# Fitting a minibinder to a DUF309 helical surface

This site on a DUF309 domain-containing protein mixes aromatic side chains with charged ones, glutamates on one helix and lysines and arginines elsewhere. A binder has to cover the rings while giving polar groups something in exchange for the water they lose. We start from a 63-residue minibinder that presents its first and third helices and both ends of its chain.

Target sequence: MPNEKHFNGRRHRPTMQASPLSTEEAELLEQGRMDFDNGRYWHAHEAWEDLWNSLKRRNAEMSEILLVQGLIQTAALLYNHQRKKSRGVANQWSKLTPKLAPWKIAWGFDIEQHVENISVYAEDVDLWQQTYENMKLPVANEVME

Starting binder: DIDDFDTDTPEGRAEMRQHLLEFVERRLAQMPGMSPEEQAALVEYLKGYSNDELVDFIFDFFT

All structures and outcomes here are computed predictions, and none is an experimental measurement.

At the start, binder I2, D3, L20, F23, I58 and F59 gather around target W42, while binder V55 and F59 cover target Y79. Binder R26 and R27 pair with target E46 and E49, and binder D56 and D60 with target K85 and K95. Every swap is in the binder, and each variant is built on the running best, initially this starting design.

## 1. F23Y, R26Y and F59Q

Relative to the running best, F23Y, R26Y and F59Q make the predicted interaction much weaker. The variant cannot be placed reliably, so we have only the old contacts to reason from. Both phenylalanines lie against target W42 and H45, and binder R26 pairs with target E46. Giving up a ring and a positive charge could be costly, but the swaps cannot be separated.

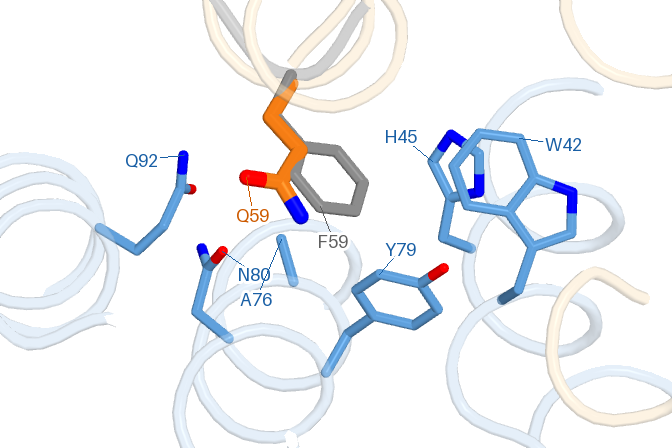
F59Q laid onto the earlier pose, with the old side chain gray, the new one orange, and target residues including W42, H45 and Y79 blue. Dashes in these pictures mark polar contacts in a single prediction; the discussion ignores those that don't recur across predictions.

## 2. D3N, D60I and F62Y

In the model, D3N, D60I and F62Y leave the binder about as sticky as before. Binder N3 gives up the aspartate's hydrogen bonds to the target backbone at Y41, W42 and H43, and binder I60 leaves target N91 and K95. Meanwhile, binder Y62 settles in where phenylalanine only grazed, hydrogen bonding to target H45 and E49. Gains and losses plausibly cancel, and the starting design stays.

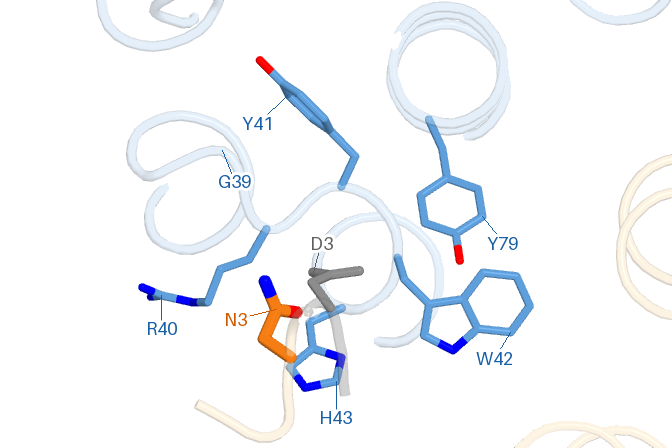
D3N beside target R40, Y41, W42 and H43.

## 3. L20F, R27F and D52R

For L20F, R27F and D52R, the predicted effect on binding is strongly unfavorable. No dependable pose emerges. R27F removes the charge that pairs with target E49, L20F may crowd target W42, and D52R puts a positive charge near target K85. Any of these could contribute.

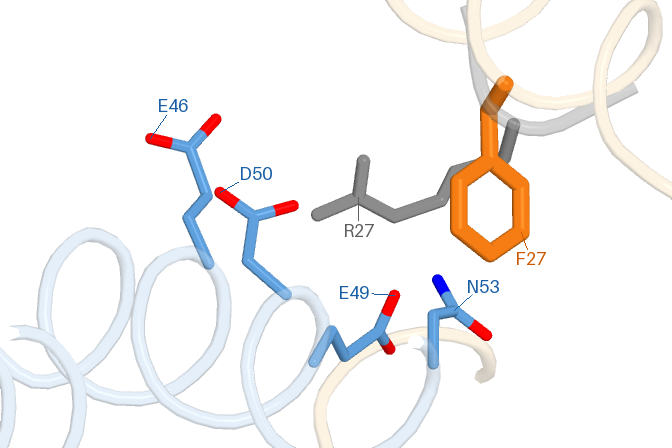
R27F laid onto the earlier pose, near target E46, E49, D50 and N53.

## 4. D3Q, R27P and F59Y

Together, D3Q, R27P and F59Y make the computed interaction far weaker, leaving the binder's placement uncertain. Proline cannot keep the salt bridge to target E49 and, lacking a backbone NH, probably disturbs the first helix. The other swaps alter residues that sit against target W42, so proline need not be the whole cause.

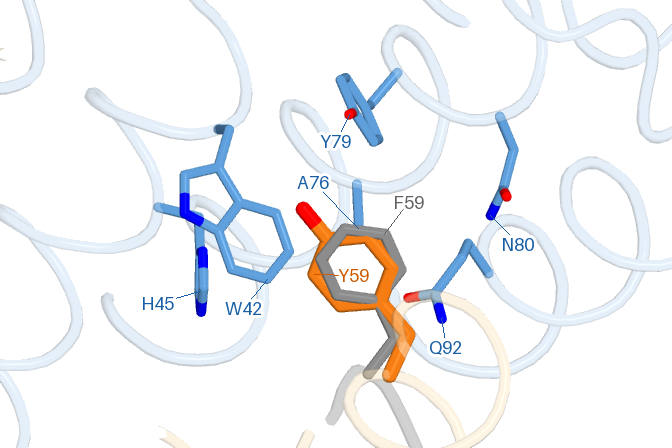
F59Y among target W42, H45, A76 and Y79.

## 5. F23Y and D60E

F23Y and D60E render the binder stickier in the prediction, and both are carried forward. Binder Y23 keeps the ring's packing against target W42, H45 and E46 and adds hydrogen bonds to target H45 and E49. Binder E60 retains the salt bridge to target K95, though the hydrogen bond to target N91 drops out here. The new hydroxyl, well suited to a polar rim, is an attractive explanation, but neither swap is tested alone.

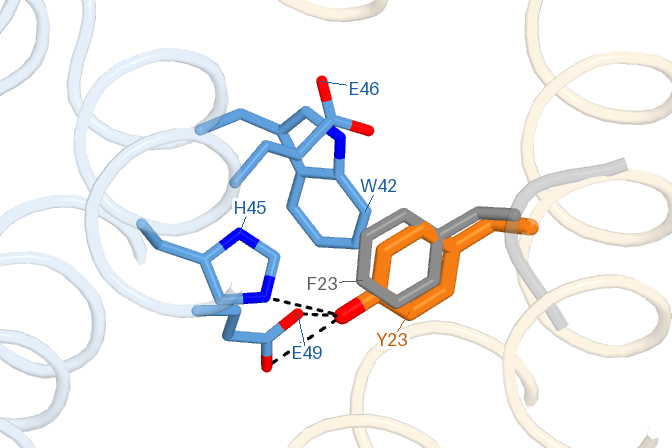
F23Y with target W42, H45, E46 and E49.

## 6. Q30G and T63S

The computed effect of Q30G and T63S on binding is unfavorable. Binder S63 still hydrogen bonds to target E49 but lacks threonine's packing against target I72 and Q73. Glycine removes only a glancing contact with target N53, yet it may loosen the first helix, which would fit the loss of the bridge from binder R26 to target E46.

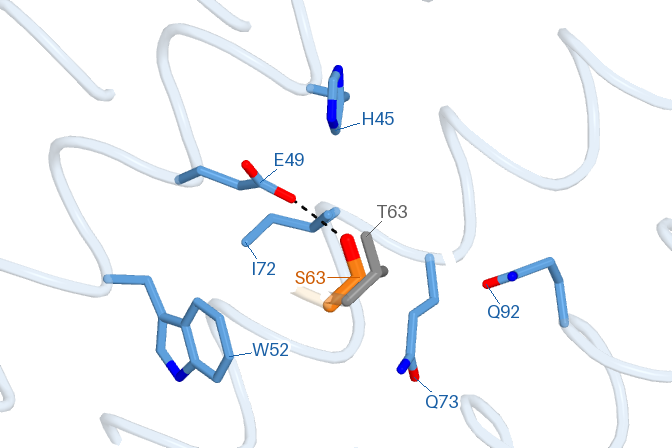
T63S near target E49, I72 and Q73.

## 7. F5I and H19E

Relative to the running best, F5I and H19E strengthen the predicted interaction, and both are kept. The contacts do not readily explain it. Binder position 5 has no lasting target contact before or after, and H19E actually gives up hydrogen bonds to target W42 and E46. Binder D3 gains a hydrogen bond to target H43, so the benefit may be indirect.

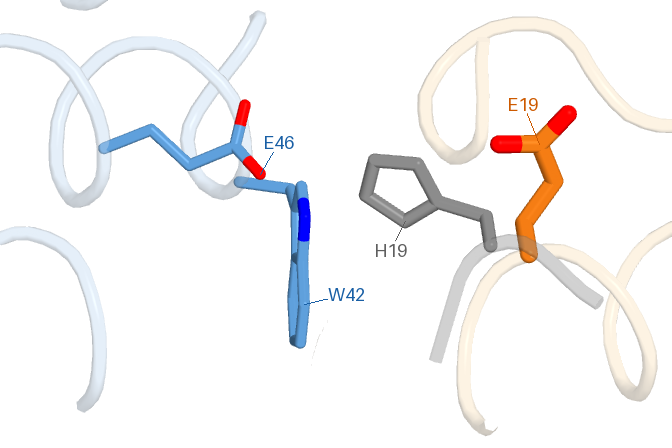
H19E near target W42 and E46.

## 8. Y23N and V55W

As modelled, Y23N and V55W render the binder much less sticky, with no trustworthy pose. Asparagine is probably too small to replace a ring that lies on target W42 and reaches target E49. Tryptophan may also be too bulky for valine's place against target Y79.

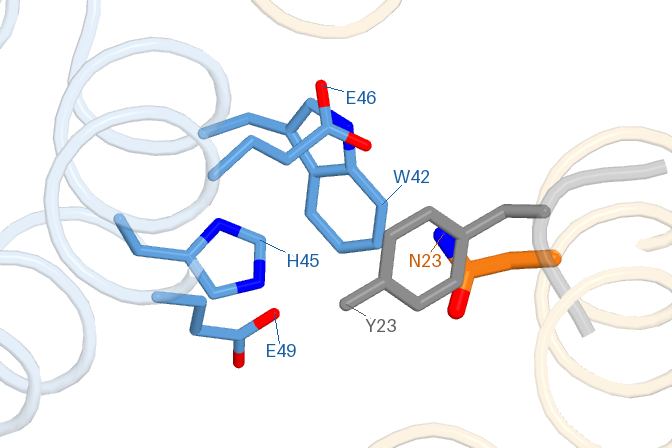
Y23N with target W42, H45, E46 and E49.

## 9. D3Y and T63Q

For D3Y and T63Q, the predicted effect on binding is favorable, and the variant becomes the running best. Binder Y3 preserves the hydrogen bonds to the target backbone at Y41 and W42. It loses those to target H43 but now reaches target Y79 and hydrogen bonds to target Q82. Binder Q63 stays against target I72, adding a hydrogen bond to target Q92 and, through its backbone, to target Q69. Both longer side chains extend the interface, and either may account for the gain.

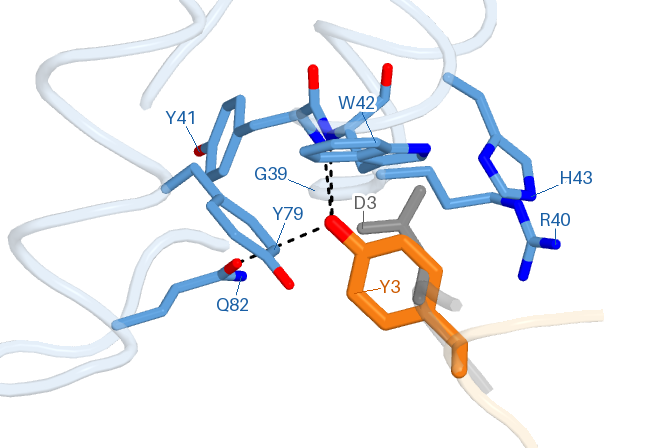
D3Y among target R40, Y41, W42, H43, Y79 and Q82.

## 10. D8S, R17K and Q18A

D8S, R17K and Q18A make the computed interaction stronger, and all three join the running best. None of these positions holds a steady contact with the target, before or after. An effect on the binder's own fold is conceivable, since alanine favors helices, but the interface offers no explanation.

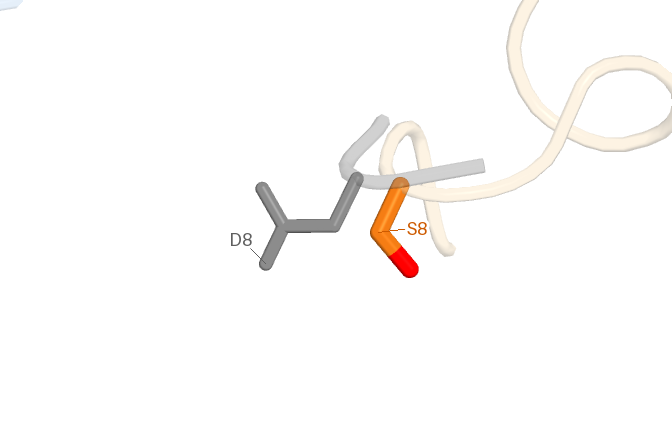
D8S, with no target residue close enough to draw.

## 11. Y3I and R27K

In the prediction, Y3I and R27K render the binder far less sticky. Binder K27 keeps the salt bridge to target E49. Binder I3, however, only rests against target R40 and H43, without the tyrosine's hydrogen bonds or its packing against target W42 and Y79. Binder D56 also loses target R83. The contacts point toward position 3, although a cost from lysine is not excluded.

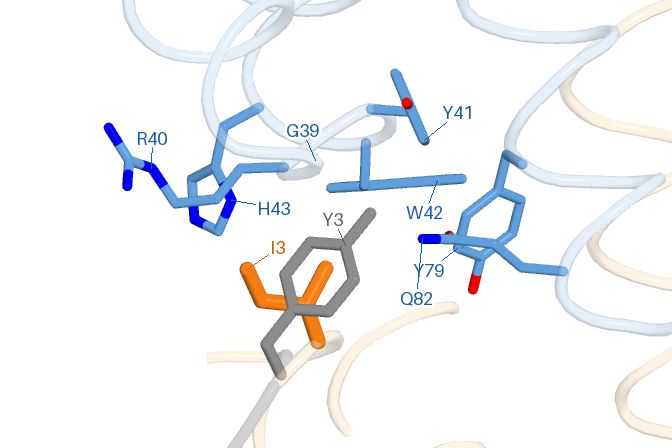
Y3I with target R40, W42, H43, Y79 and Q82.

## 12. Y3D and R26K

The modelled effect of Y3D and R26K on binding is unfavorable. Aspartate recovers its hydrogen bonds to target H43 but no longer reaches target Y79 or Q82. Binder K26 merely brushes target E46 where arginine makes a salt bridge, suggesting that charge alone is not enough there. The link from binder D56 to target R83 goes too.

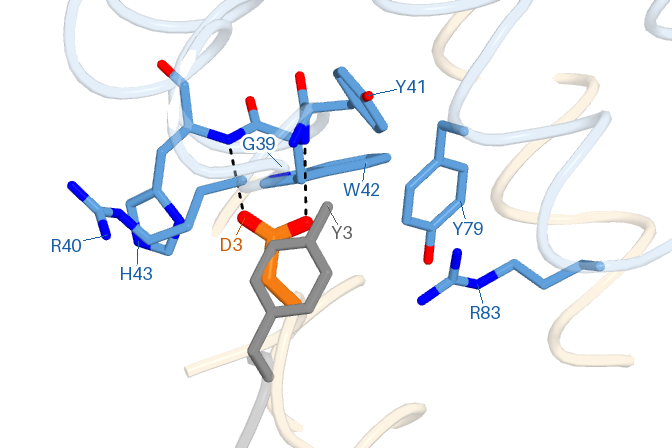
Y3D near target R40, W42, H43, Y79 and R83.

## 13. Y3D, R26K and E60S

Against the running best, Y3D, R26K and E60S weaken the predicted interaction. Binder D3 again falls short of target Y79 and Q82, and binder K26 loses target E46. Serine hardly reaches target K95, where glutamate makes a salt bridge and, in the running best, also bonds to target N91. Binder D52, V55 and D56 all let go of target R83. The outcome resembles the previous one, so the serine's own cost is unclear.

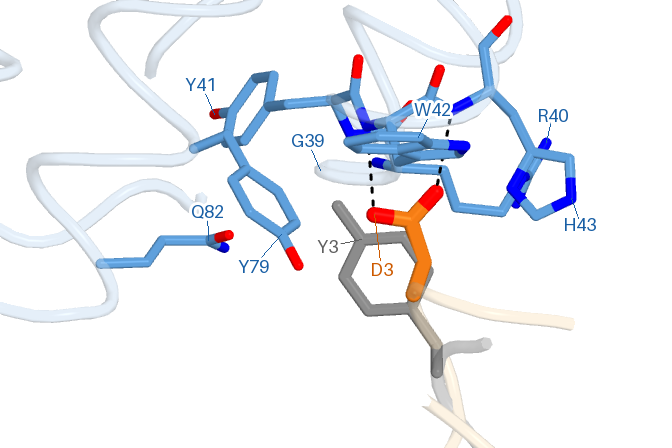
Y3D near target Y41, W42, H43, Y79 and Q82.

## 14. D1E and E60R

D1E and E60R are predicted to render the binder less sticky. Binder E1 lies against target H43 without the aspartate's hydrogen bond. Binder R60 disengages from target N91 and K95, as one would expect of a positive charge facing a lysine. Both losses may matter.

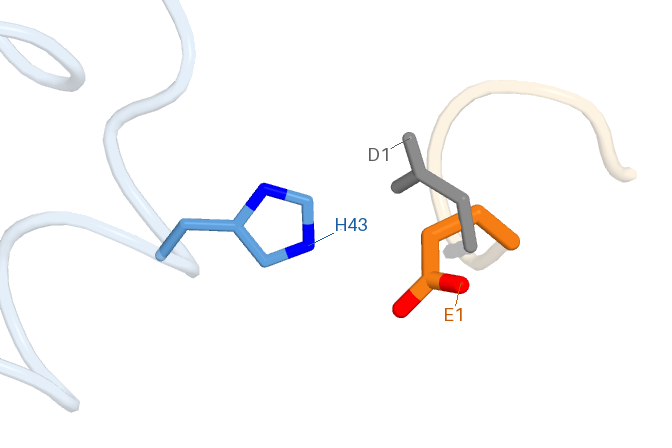
D1E beside target H43.

## 15. Y3L, Y23Q and D52Q

For Y3L, Y23Q and D52Q, the computed effect on binding is strongly unfavorable. Binder L3 keeps only packing against target R40 and W42. Binder Q23 hydrogen bonds to target W42 but leaves target H45, E46 and E49. Neutral binder Q52 finds a hydrogen bond to target N80 in place of salt bridges to target R83 and K85. The new bonds seem poor compensation for the lost rings and charge.

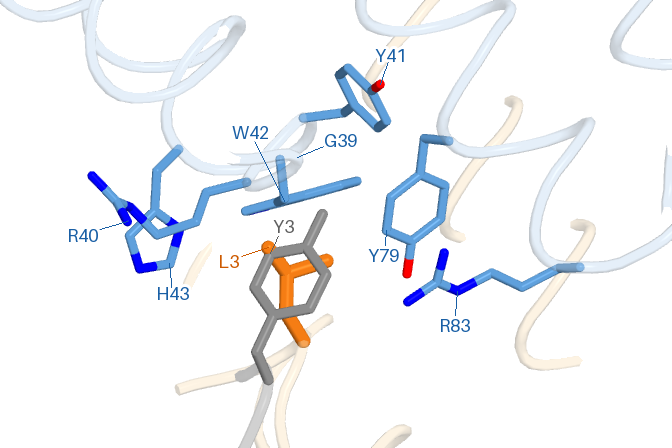
Y3L among target R40, W42, H43 and Y79.

## 16. R27P, F59L and E60D

R27P, F59L and E60D make the predicted interaction much weaker, and the complex cannot be modelled with confidence. Proline again interrupts a helix and removes a partner for target E49. Leucine presumably covers less of the surface between target W42 and Y79. Aspartate at binder position 60 reaches target K95 in the starting design, making it the least likely culprit.

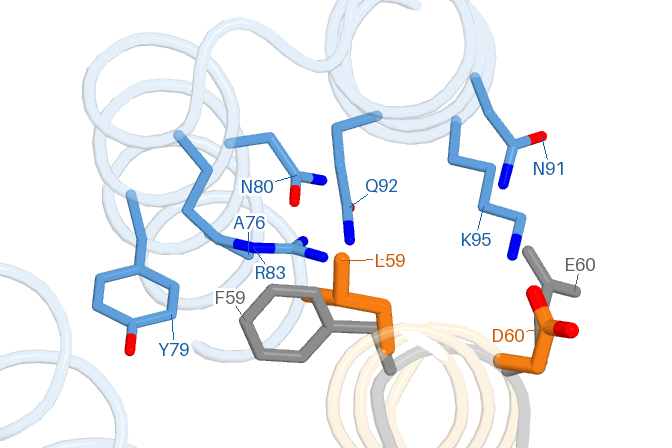
F59L and E60D laid onto the earlier pose, near target A76, Y79, N91 and K95.

## 17. Q30N and D52E

In the model, Q30N and D52E render the binder much less sticky. The shorter binder N30 loses the hydrogen bond to target N53, while the longer binder E52 keeps target K85 but loses target R83. Binder Y3 also shifts, trading target R40 and the Y41 backbone for hydrogen bonds to target W42 and E46. Such distant changes suggest that the binder sits differently, though they only partly explain so large a cost from conservative swaps.

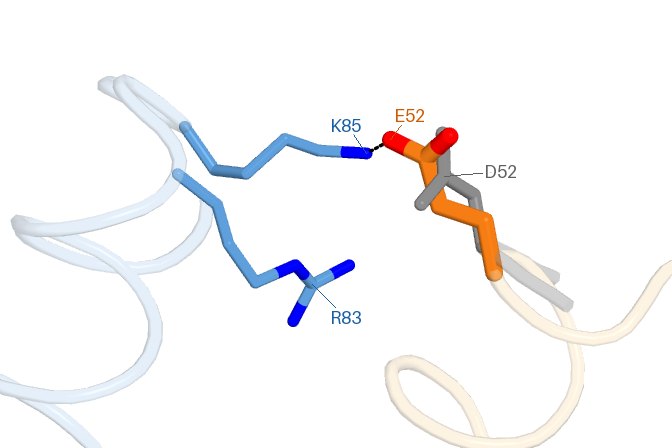
D52E beside target R83 and K85.

## 18. Y3V, Y23W and F59Y

The predicted effect of Y3V, Y23W and F59Y on binding is strongly unfavorable, and no reliable pose results. All three positions border target W42 in the running best. Valine lacks tyrosine's reach, tryptophan lacks its hydroxyl, and an added hydroxyl at binder position 59 may fit poorly near target A76. Their separate contributions are unknown.

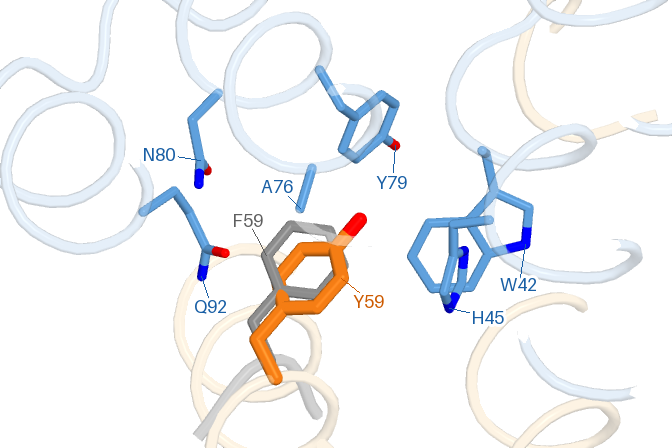
F59Y with target W42, H45, A76, Y79 and N80.

## What this target wants

The overall best is variant 10, which carries D3Y, F5I, D8S, R17K, Q18A, H19E, F23Y, D60E and T63Q. It is predicted to bind far better than the starting design, with a confidently modelled interface.

Final binder: DIYDIDTSTPEGRAEMKAELLEYVERRLAQMPGMSPEEQAALVEYLKGYSNDELVDFIFEFFQ

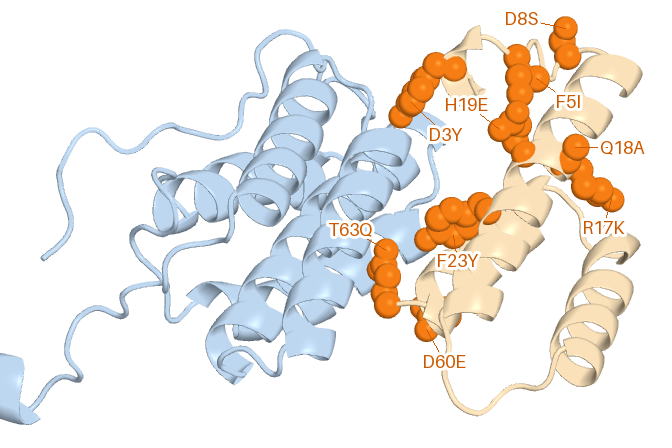
The final complex, with the target pale blue, the binder pale orange and the side chains that differ from the start as orange spheres.

The predictions favor an aromatic core around target W42, H45 and Y79, supported by binder I2, L20, V55 and I58. Tyrosine suits binder positions 3 and 23, where a ring can pack and still reach polar partners. Phenylalanine is the safest choice at binder position 59: every variant replacing it loses a reliable pose, although always alongside other swaps.

Around that core, the predictions favor complementary charges with suitable reach. Binder R26 and R27 face target E46 and E49, binder D52 and D56 serve the basic patch at target R83 and K85, and binder E60 meets target K95. Glutamines at binder positions 30 and 63 supply hydrogen bonds to target N53 and Q92. Positions away from the interface also deserve attention, since they can improve predicted binding without touching the target.

Because the swaps come in groups, the cautions are inferences. The predictions disfavor variants that put proline or glycine in the first helix, replace the core rings with smaller side chains, crowd the core with bulkier ones, or give up salt bridges without gaining contacts elsewhere. Even swaps that preserve charge or polarity can be costly here when they change a side chain's length.